Designing a minibinder against prefoldin subunit alpha

The target was prefoldin subunit alpha from Methanosarcina acetivorans.

Target sequence: MAEVSEEIRNLAARHQELQRQAEALRQEMGMIQTSISSCDQTIVTINELKAASEAGKPAETMVPVGFGSYVYAEVKNPDRIIVNLGAEFSAEETAEEAIETLNRRKEQLTKILEQMNASLTRLTQGMQTLEAEAAKLQPGQA

Starting minibinder sequence: SSEILEYLASFPLEEAKEKNKEIIFELLREGKYKEAKRLIEEFVIKMGLASKDYINGNKFYYIR

Folding the sequences together gives this model.
């Protein structure tokens, strides 16, 4: 009796730990997905500015001025992009180079996301195993 | 390279950032701009910084 109660408590503690890890992993995966979406949106914007310029139209965009307020501005040269590389570095690139840089980051983030999905699957399977073990100890509680 | 990234990853994050800057500046002095950009990109991924897009008042170094 006392040994079964301790075993159930140990299974519950292990399950709770796996649940915490899964929750943290899902949150981190969400941040990675947001970064991927930001890469895509930046590429779209670069292409739209280039298309407008090639069509002889103003390459116009909204520039933030603080407090969620914007002004319209015309982009003088849509082929001169300042790309934030991270780690306190930025680089001036052509539109083509910037898109290549953003696609490389997206590819790396996608690979990381795939690894996180695999880890989440393993955590979920581990929780299911612990649930099955606990059910064996208290079958009348189903 | 993989060796440089493993070396940097052996340090706490803030120290790794400083050591990365030292290596990047050496590459830039040698005119190895493409290599510097790639190391920065790989460092960001290796150290888990990719989802931390911006720091207010961020000082950044411009690579041509």
């Amino acid at each position: 009796m006392a040994e079964v109660s301790e075993e159930i408590r140990n299974l519950a503690a292990r399950h709770q730990e796996l649940q915490r890890q899964a929750e943290a992993l899902r949150q981190e995966m969400g941040m990675i997905q947001t970064s991927i979406s930001s890469c895509d949106q930046t590429i779209v914007t670069i292409n739209e500015l280039k298309a407008a310029s090639e069509a002889g139209k103003p390459a116009e965009t909204m520039v933030p001025v603080g407090f969620g307020s914007y002004v319209y501005a015309e982009v003088k040269n849509p082929d001169r992009i300042i790309v934030n590389l991270g780690a306190e570095f930025s680089a001036e690139e052509t539109a083509e180079e910037a898109i290549e840089t953003l696609n490389r980051r997206k590819e790396q983030l996608t690979k990381i996301l795939e690894q996180m999905n695999a880890s989440l699957t393993r955590l979920t399977q581990g929780m299911q195993t612990l649930e099955a073990e606990a059910a064996k100890l208290q079958p009348g509680q189903a | 390279s993989s060796e440089i990234l493993e070396y940097l990853a052996s340090f706490p994050l803030e120290e790794a950032k400083e050591k990365n800057k030292e290596i990047i500046f050496e590459l830039l002095r040698e005119g190895k701009y493409k290599e510097a950009k790639r190391l920065i990109e790989e460092f960001v991924i290796k150290m888990g910084l990719a989802s931390k897009d911006y720091i207010n008042g961020n000082k950044f170094y411009y690579i041509r």

All structures and binding outcomes here were computed predictions, and none was tested by experiment.

The first mutant carried I45Y's larger side chain with two loop changes, I45->Y/N58->Y/K59->R, and its predicted affinity was higher than that of the start. In the binder's third helix, I45 had rested against target Q108 and I112, and tyrosine also reached K111. Position 58 made no lasting contact, and 59 only grazed target E88 before and after. The clearest change was at 45, though the gain could not be assigned to one mutation. This mutant became the current lead.

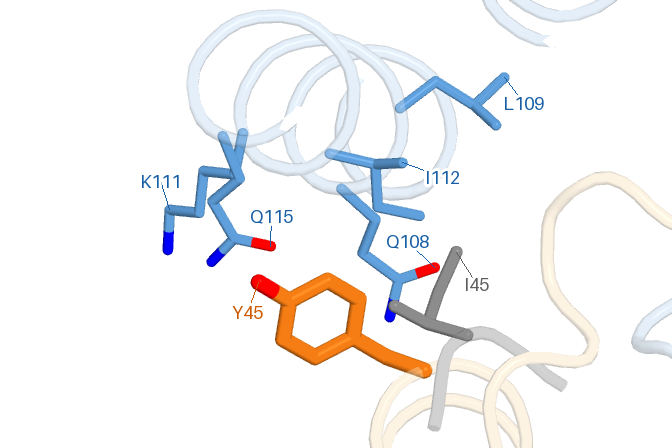
I45->Y near target Q108, K111 and I112, with the old side chain gray, the new one orange and target residues blue. These views use one predicted model apiece and draw its polar contacts as dashes; the discussion ignores those that don't recur across predictions.

P12->S/I40->V/Y61->D left predicted binding about the same, so the lead stayed. Position 12 did not engage the target, and valine at 40 still met target L85 and F89. In the binder's strand, Y61 had lain against target E88 and F89 and formed backbone hydrogen bonds with E88 and S90. Aspartate gave these up and sat near the like-charged target E92. The contacts did not explain why this cost so little.

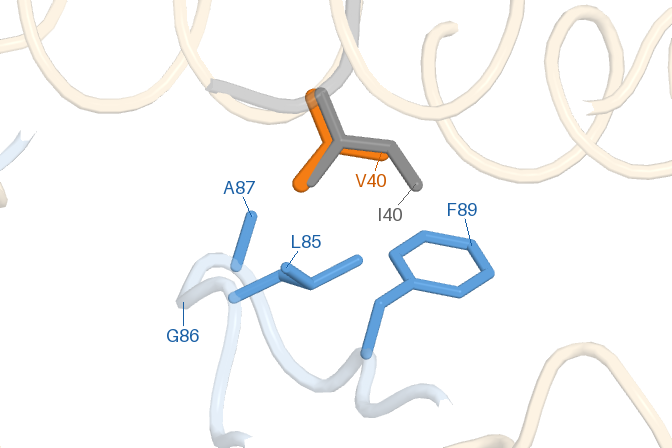
I40->V beside target L85 and F89.

K37->Y/I63->H underperformed in silico and was dropped. In the third helix, tyrosine at 37 traded a salt bridge with target E93 for hydrogen bonds to E93, T101 and R104. Binder I63 had nestled against target F89 and A91 while pairing its backbone with S90 and E92, whereas histidine held no stable contact. Losing either the charge pair or this hydrophobic strand anchor could have been responsible.

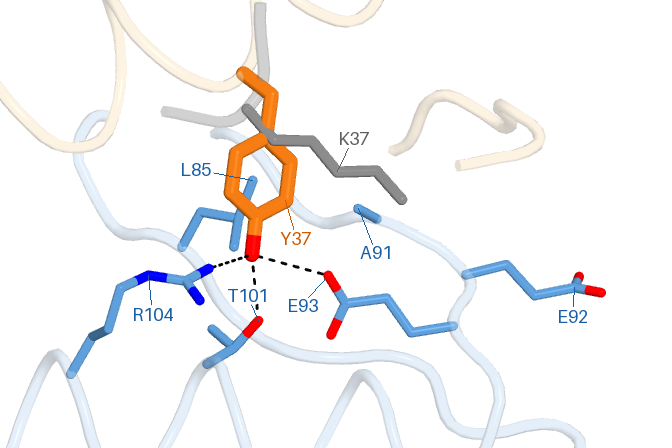
K37->Y among target L85, A91, E93, T101 and R104.

With I24->F/A50->L/I63->N, predicted affinity fell, and the lead was kept. Phenylalanine at 24 still touched target F89, and leucine at loop position 50 made fuller contact with the target helix from R105 to I112. Asparagine at 63 hydrogen-bonded to the backbone of target S90 but lost isoleucine's nonpolar contacts, and binder Y61 lost its backbone pairing too. A polar residue at 63 seemed to loosen the strand.

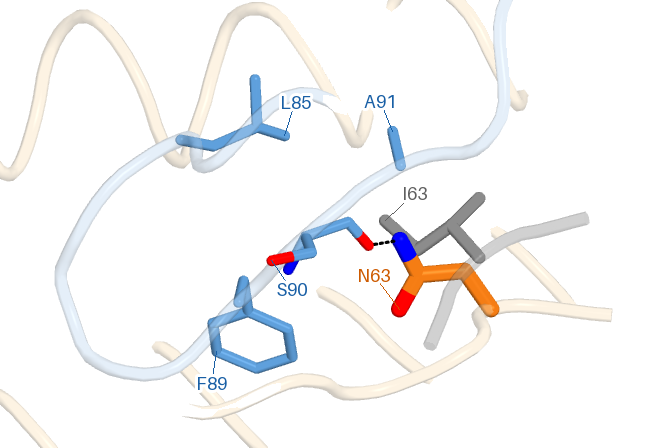
I63->N near target F89, S90 and A91.

S51->G/R59->S made predicted binding stronger and became the current lead. Arginine at 59 had only brushed target E88, while the short serine hydrogen-bonded to N84, S90 and the backbone of F89. Glycine at 51 exchanged contact with target I32 for a light touch on S35 and L109. Binder Y54 also engaged target L85 and Q108, and binder F60 paired its backbone with target E88, suggesting that the smaller residues let the loop settle closer.

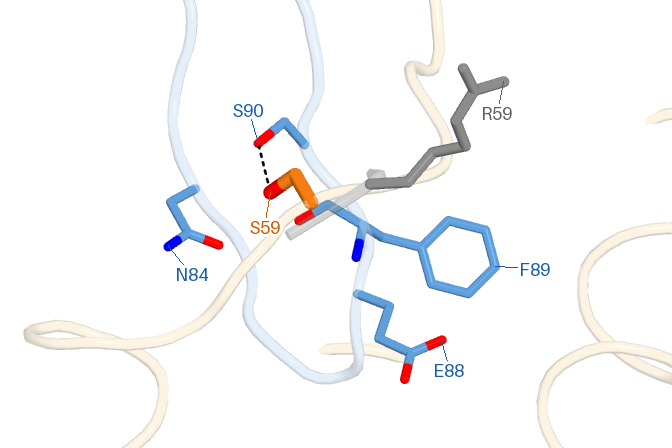
R59->S near target N84, E88, F89 and S90, with the old binder laid onto the new pose.

Predicted affinity was essentially unchanged by R29->K/Y58->N/Y62->R, which was not retained. Position 29 had no steady partner on the target, and 58 lost only a glancing contact. Arginine at strand position 62 stayed against target I82 and added a salt bridge with E92 in place of contact with S90. Surface salt bridges compete with water, which may be why no net benefit appeared.

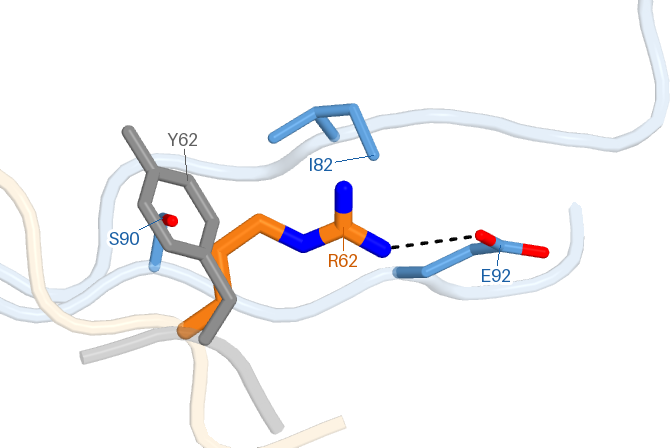
Y62->R beside target I82, S90 and E92.

The mutant I40->V/Y45->V was less likely to bind, by the model, and was set aside. Valine at 40 preserved the contacts with target L85 and F89, but valine at 45 reached only Q108 and lost I112. Shortening both side chains probably left the third helix fitting less snugly, and valine is also a relatively poor helix former.

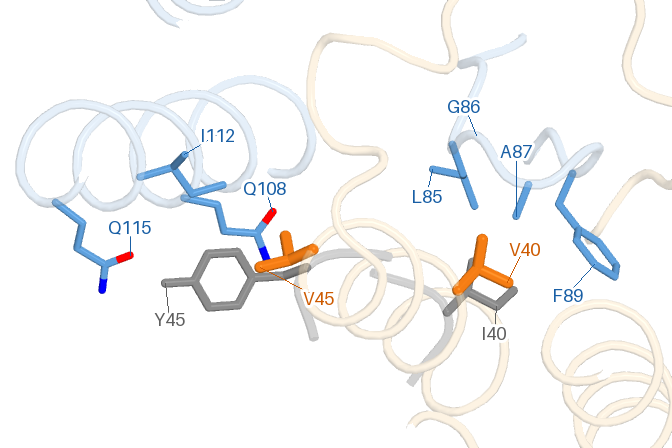
I40->V/Y45->V with target L85, F89, Q108 and I112.

For Y45->L/A50->D/Y61->E, predicted binding was far weaker than for the lead, which stood. Leucine at 45 kept tyrosine's partners. Aspartate at 50 hydrogen-bonded to target S35 but put a charge against the hydrophobic L109. Glutamate at 61 lost the backbone pairing with target E88 and S90, and the binder shifted on the target. Since an acidic residue at 61 had been tolerated earlier, the charge at 50 or the combination was the likelier cause.

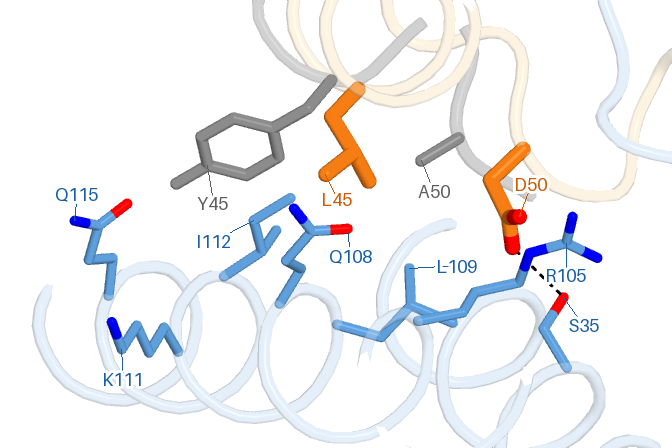
Y45->L/A50->D near target S35, Q108, L109 and I112.

R38->Q/Y58->K/I63->V lowered predicted affinity and was discarded. Glutamine at 38 removed a positive charge from beside target R104, but also the contact with that residue. Position 58 remained marginal. Valine at 63 kept the backbone pairing and touched target A91, yet no longer reached F89, hinting that length mattered here as well as hydrophobicity.

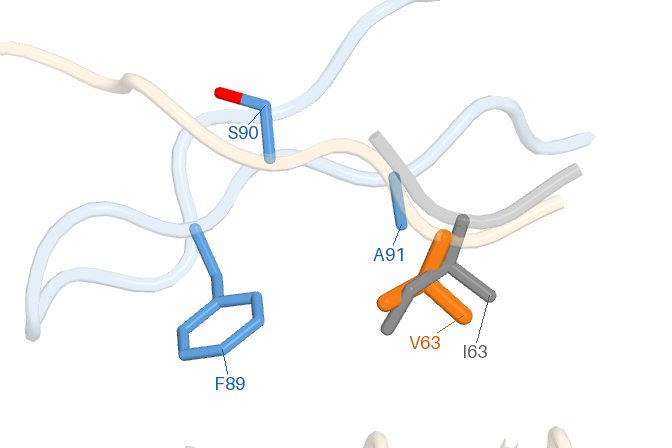
I63->V next to target F89, S90 and A91.

With R38->E/K46->F/S59->R, predicted affinity fell steeply, leaving the lead in place. Glutamate at 38 might have been expected to pair with target R104, but it found no stable partner, nor did phenylalanine at 46. Arginine at 59 lost serine's hydrogen bonds, and binder Y54 came away from target L85 and R105. A disturbed loop plausibly added to the loss at 38.

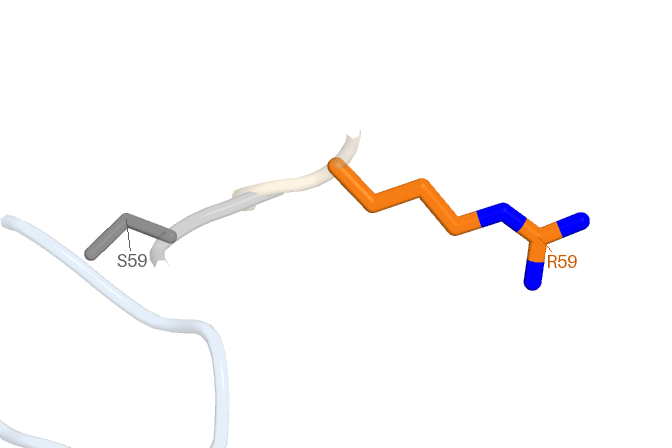
S59->R, with the old binder laid onto the new pose and no target residue close enough to draw.

K21->R/Y58->N/F60->K outperformed the current lead in silico and replaced it. In the second helix, arginine at 21 preserved lysine's salt bridge with target E88 and its contact with F89. Lysine at 60 kept the backbone hydrogen bond to target E88 and added a salt bridge to it, while asparagine at 58 made no lasting contact. Giving this acidic target loop residue another positive partner was the most evident explanation, though the mutation was not tested alone.

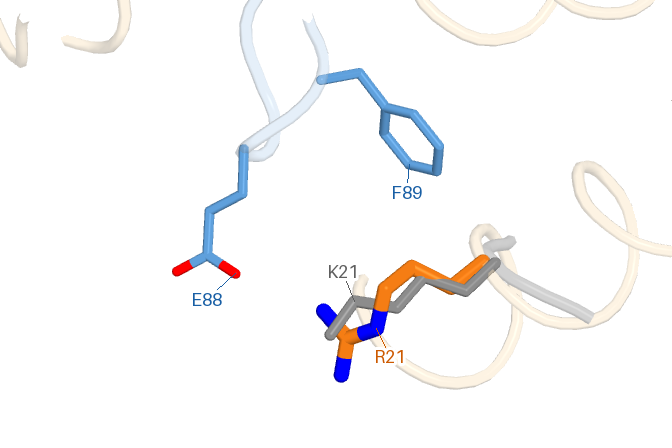
K21->R beside target E88 and F89.

Predicted binding was slightly weaker with I40->V/D53->E/Y62->R, which was not kept. Position 40 retained its partners, and glutamate at 53, like aspartate, lay against target G86 and hydrogen-bonded to the backbone of A87. Arginine at 62 again bridged to target E92 but also approached the positive R80. That repulsion, or binder S59 losing its hydrogen bond to target S90, may have accounted for the small decline.

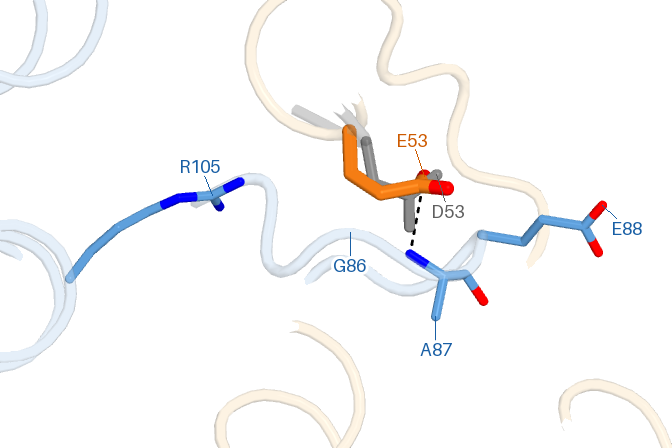
D53->E near target G86, A87, E88 and R105.

I40->V/Y45->I performed about as well in silico as the lead, which was retained. Valine at 40 again met target L85 and F89, while isoleucine at 45 touched Q108 but not I112. Valine at 45 had lost the same contact and fared worse, so reaching target I112 could not be the whole story. The tie also cautioned against crediting tyrosine alone for the first mutant's gain.

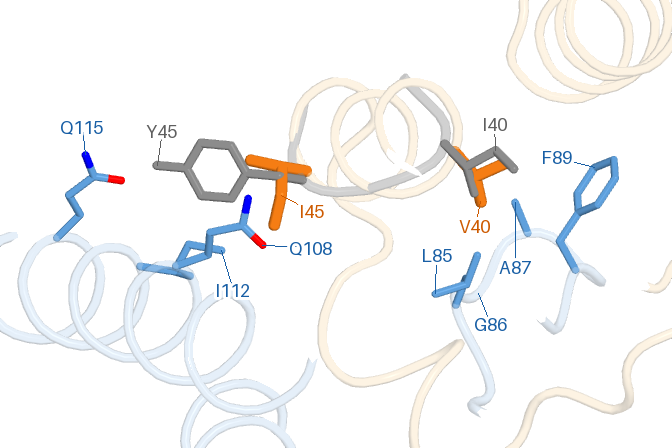
I40->V/Y45->I with target L85, F89, Q108 and I112.

The model rated I40->V/Y45->F/Y61->F less likely to bind, and it was dropped. Positions 40 and 61 kept their contacts, and phenylalanine at 45 added target R105 and L109 to Q108 and I112. However, binder K60 lost its salt bridge with target E88, and binder E41 its backbone hydrogen bond to target Q108. Broader contact with the target helix apparently did not offset the other changes.

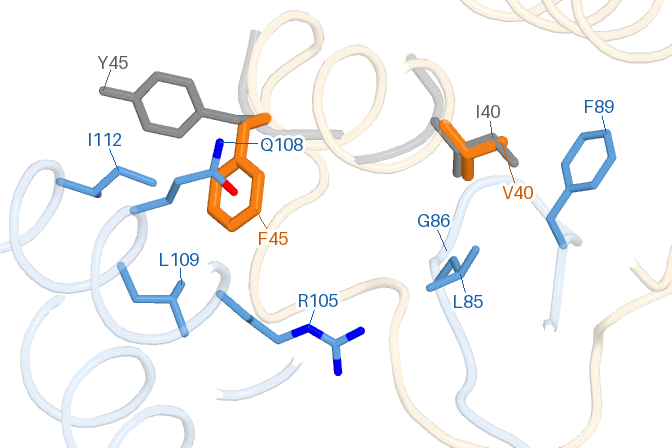
Y45->F/I40->V among target L85, F89, R105, Q108, L109 and I112.

I40->V/E42->D gave slightly lower predicted affinity, so the lead held. Valine kept the usual partners of position 40, and either acid at 42 only skimmed target Q108. Neighboring binder E41 came near the like-charged target E93, and binder S59 lost its hold on target F89. These indirect shifts may have caused the small penalty.

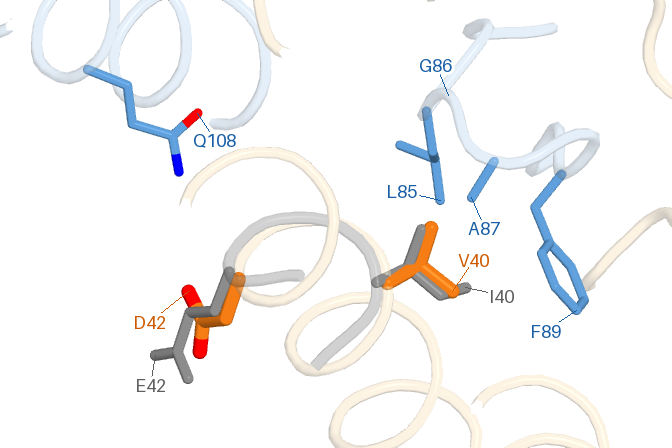
I40->V/E42->D near target L85, F89 and Q108.

G51->S/S59->K made little difference to predicted binding and was not carried forward. Serine at 51 regained firmer contact with target I32. Lysine at 59 leaned on target S90 without serine's hydrogen bonds to F89 and S90. Those bonds therefore seemed dispensable in this background, perhaps offset by new ones from binder Y54 to target N84 and from binder Y62 to target E92.

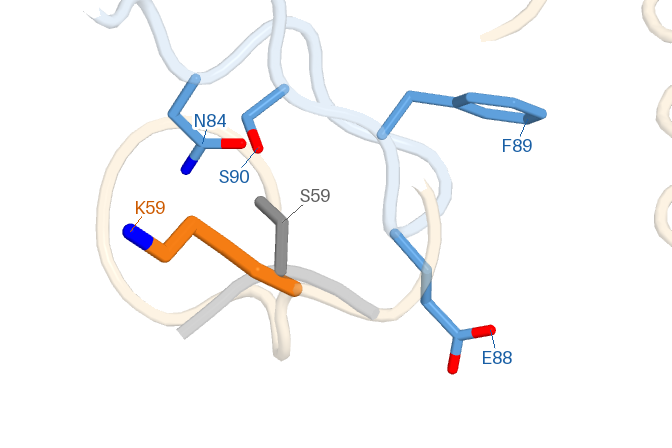
S59->K beside target N84, E88, F89 and S90.

A50->L/K60->N/I63->L underperformed the lead in silico and was set aside. Leucine at 50 again pressed against the target helix from R105 to I112, and leucine at 63 reproduced isoleucine's contacts. Asparagine at 60 replaced the salt bridge to target E88 with a hydrogen bond, while binder F25 and D53 lost contact with target F89 and G86, respectively. The missing charge and the bulk at 50 were both plausible causes.

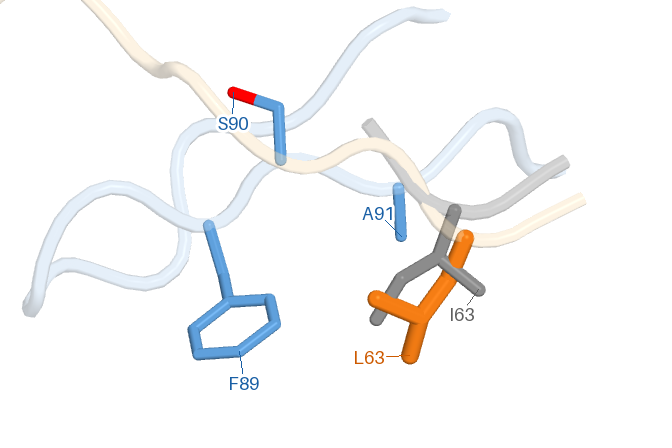
I63->L next to target F89, S90 and A91.

The best design overall was the lead produced by K21->R/Y58->N/F60->K, which differed from the start by K21->R/I45->Y/S51->G/K59->S/F60->K. Its predicted binding was far stronger than the start's, and its interface was modelled with moderate confidence.

Final sequence: SSEILEYLASFPLEEAKEKNREIIFELLREGKYKEAKRLIEEFVYKMGLAGKDYINGNSKYYIR

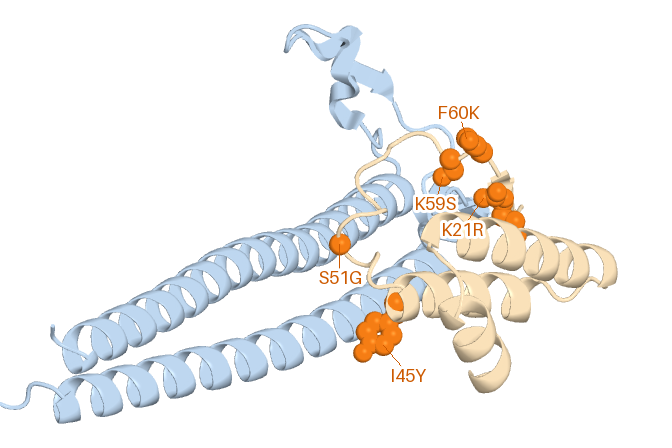
The final complex, with the target pale blue, the binder pale orange and side chains that differ from the start as orange spheres.

On this target, the predictions favored a binder that gripped the stretch from L85 to E93. Binder Y61 and I63 paired their backbones with target E88, S90 and E92, and the hydrophobic side chains of binder I24, F25, I40, Y61 and I63 surrounded target F89. Isoleucine was the safest choice at 63, since every mutant that replaced it did worse, and at 40, where valine never featured in an improvement. Complementary charges framed this core, with binder R21 and K60 at target E88, binder K37 at target E93, and binder E41 at target R104.

Toward the target helix, the predictions favored keeping arginine at binder position 38 and tyrosine or isoleucine at 45. In the binder's loop they favored small residues, with alanine at 50, glycine at 51 and serine at 59, although serine at 51 with lysine at 59 did about as well. Because mutations always came in groups, the changes to avoid remained inferences: polar or shorter residues at 63, bulk or negative charge at 50, valine at 45, a return to arginine at 59, and loss of the positive charge at 60.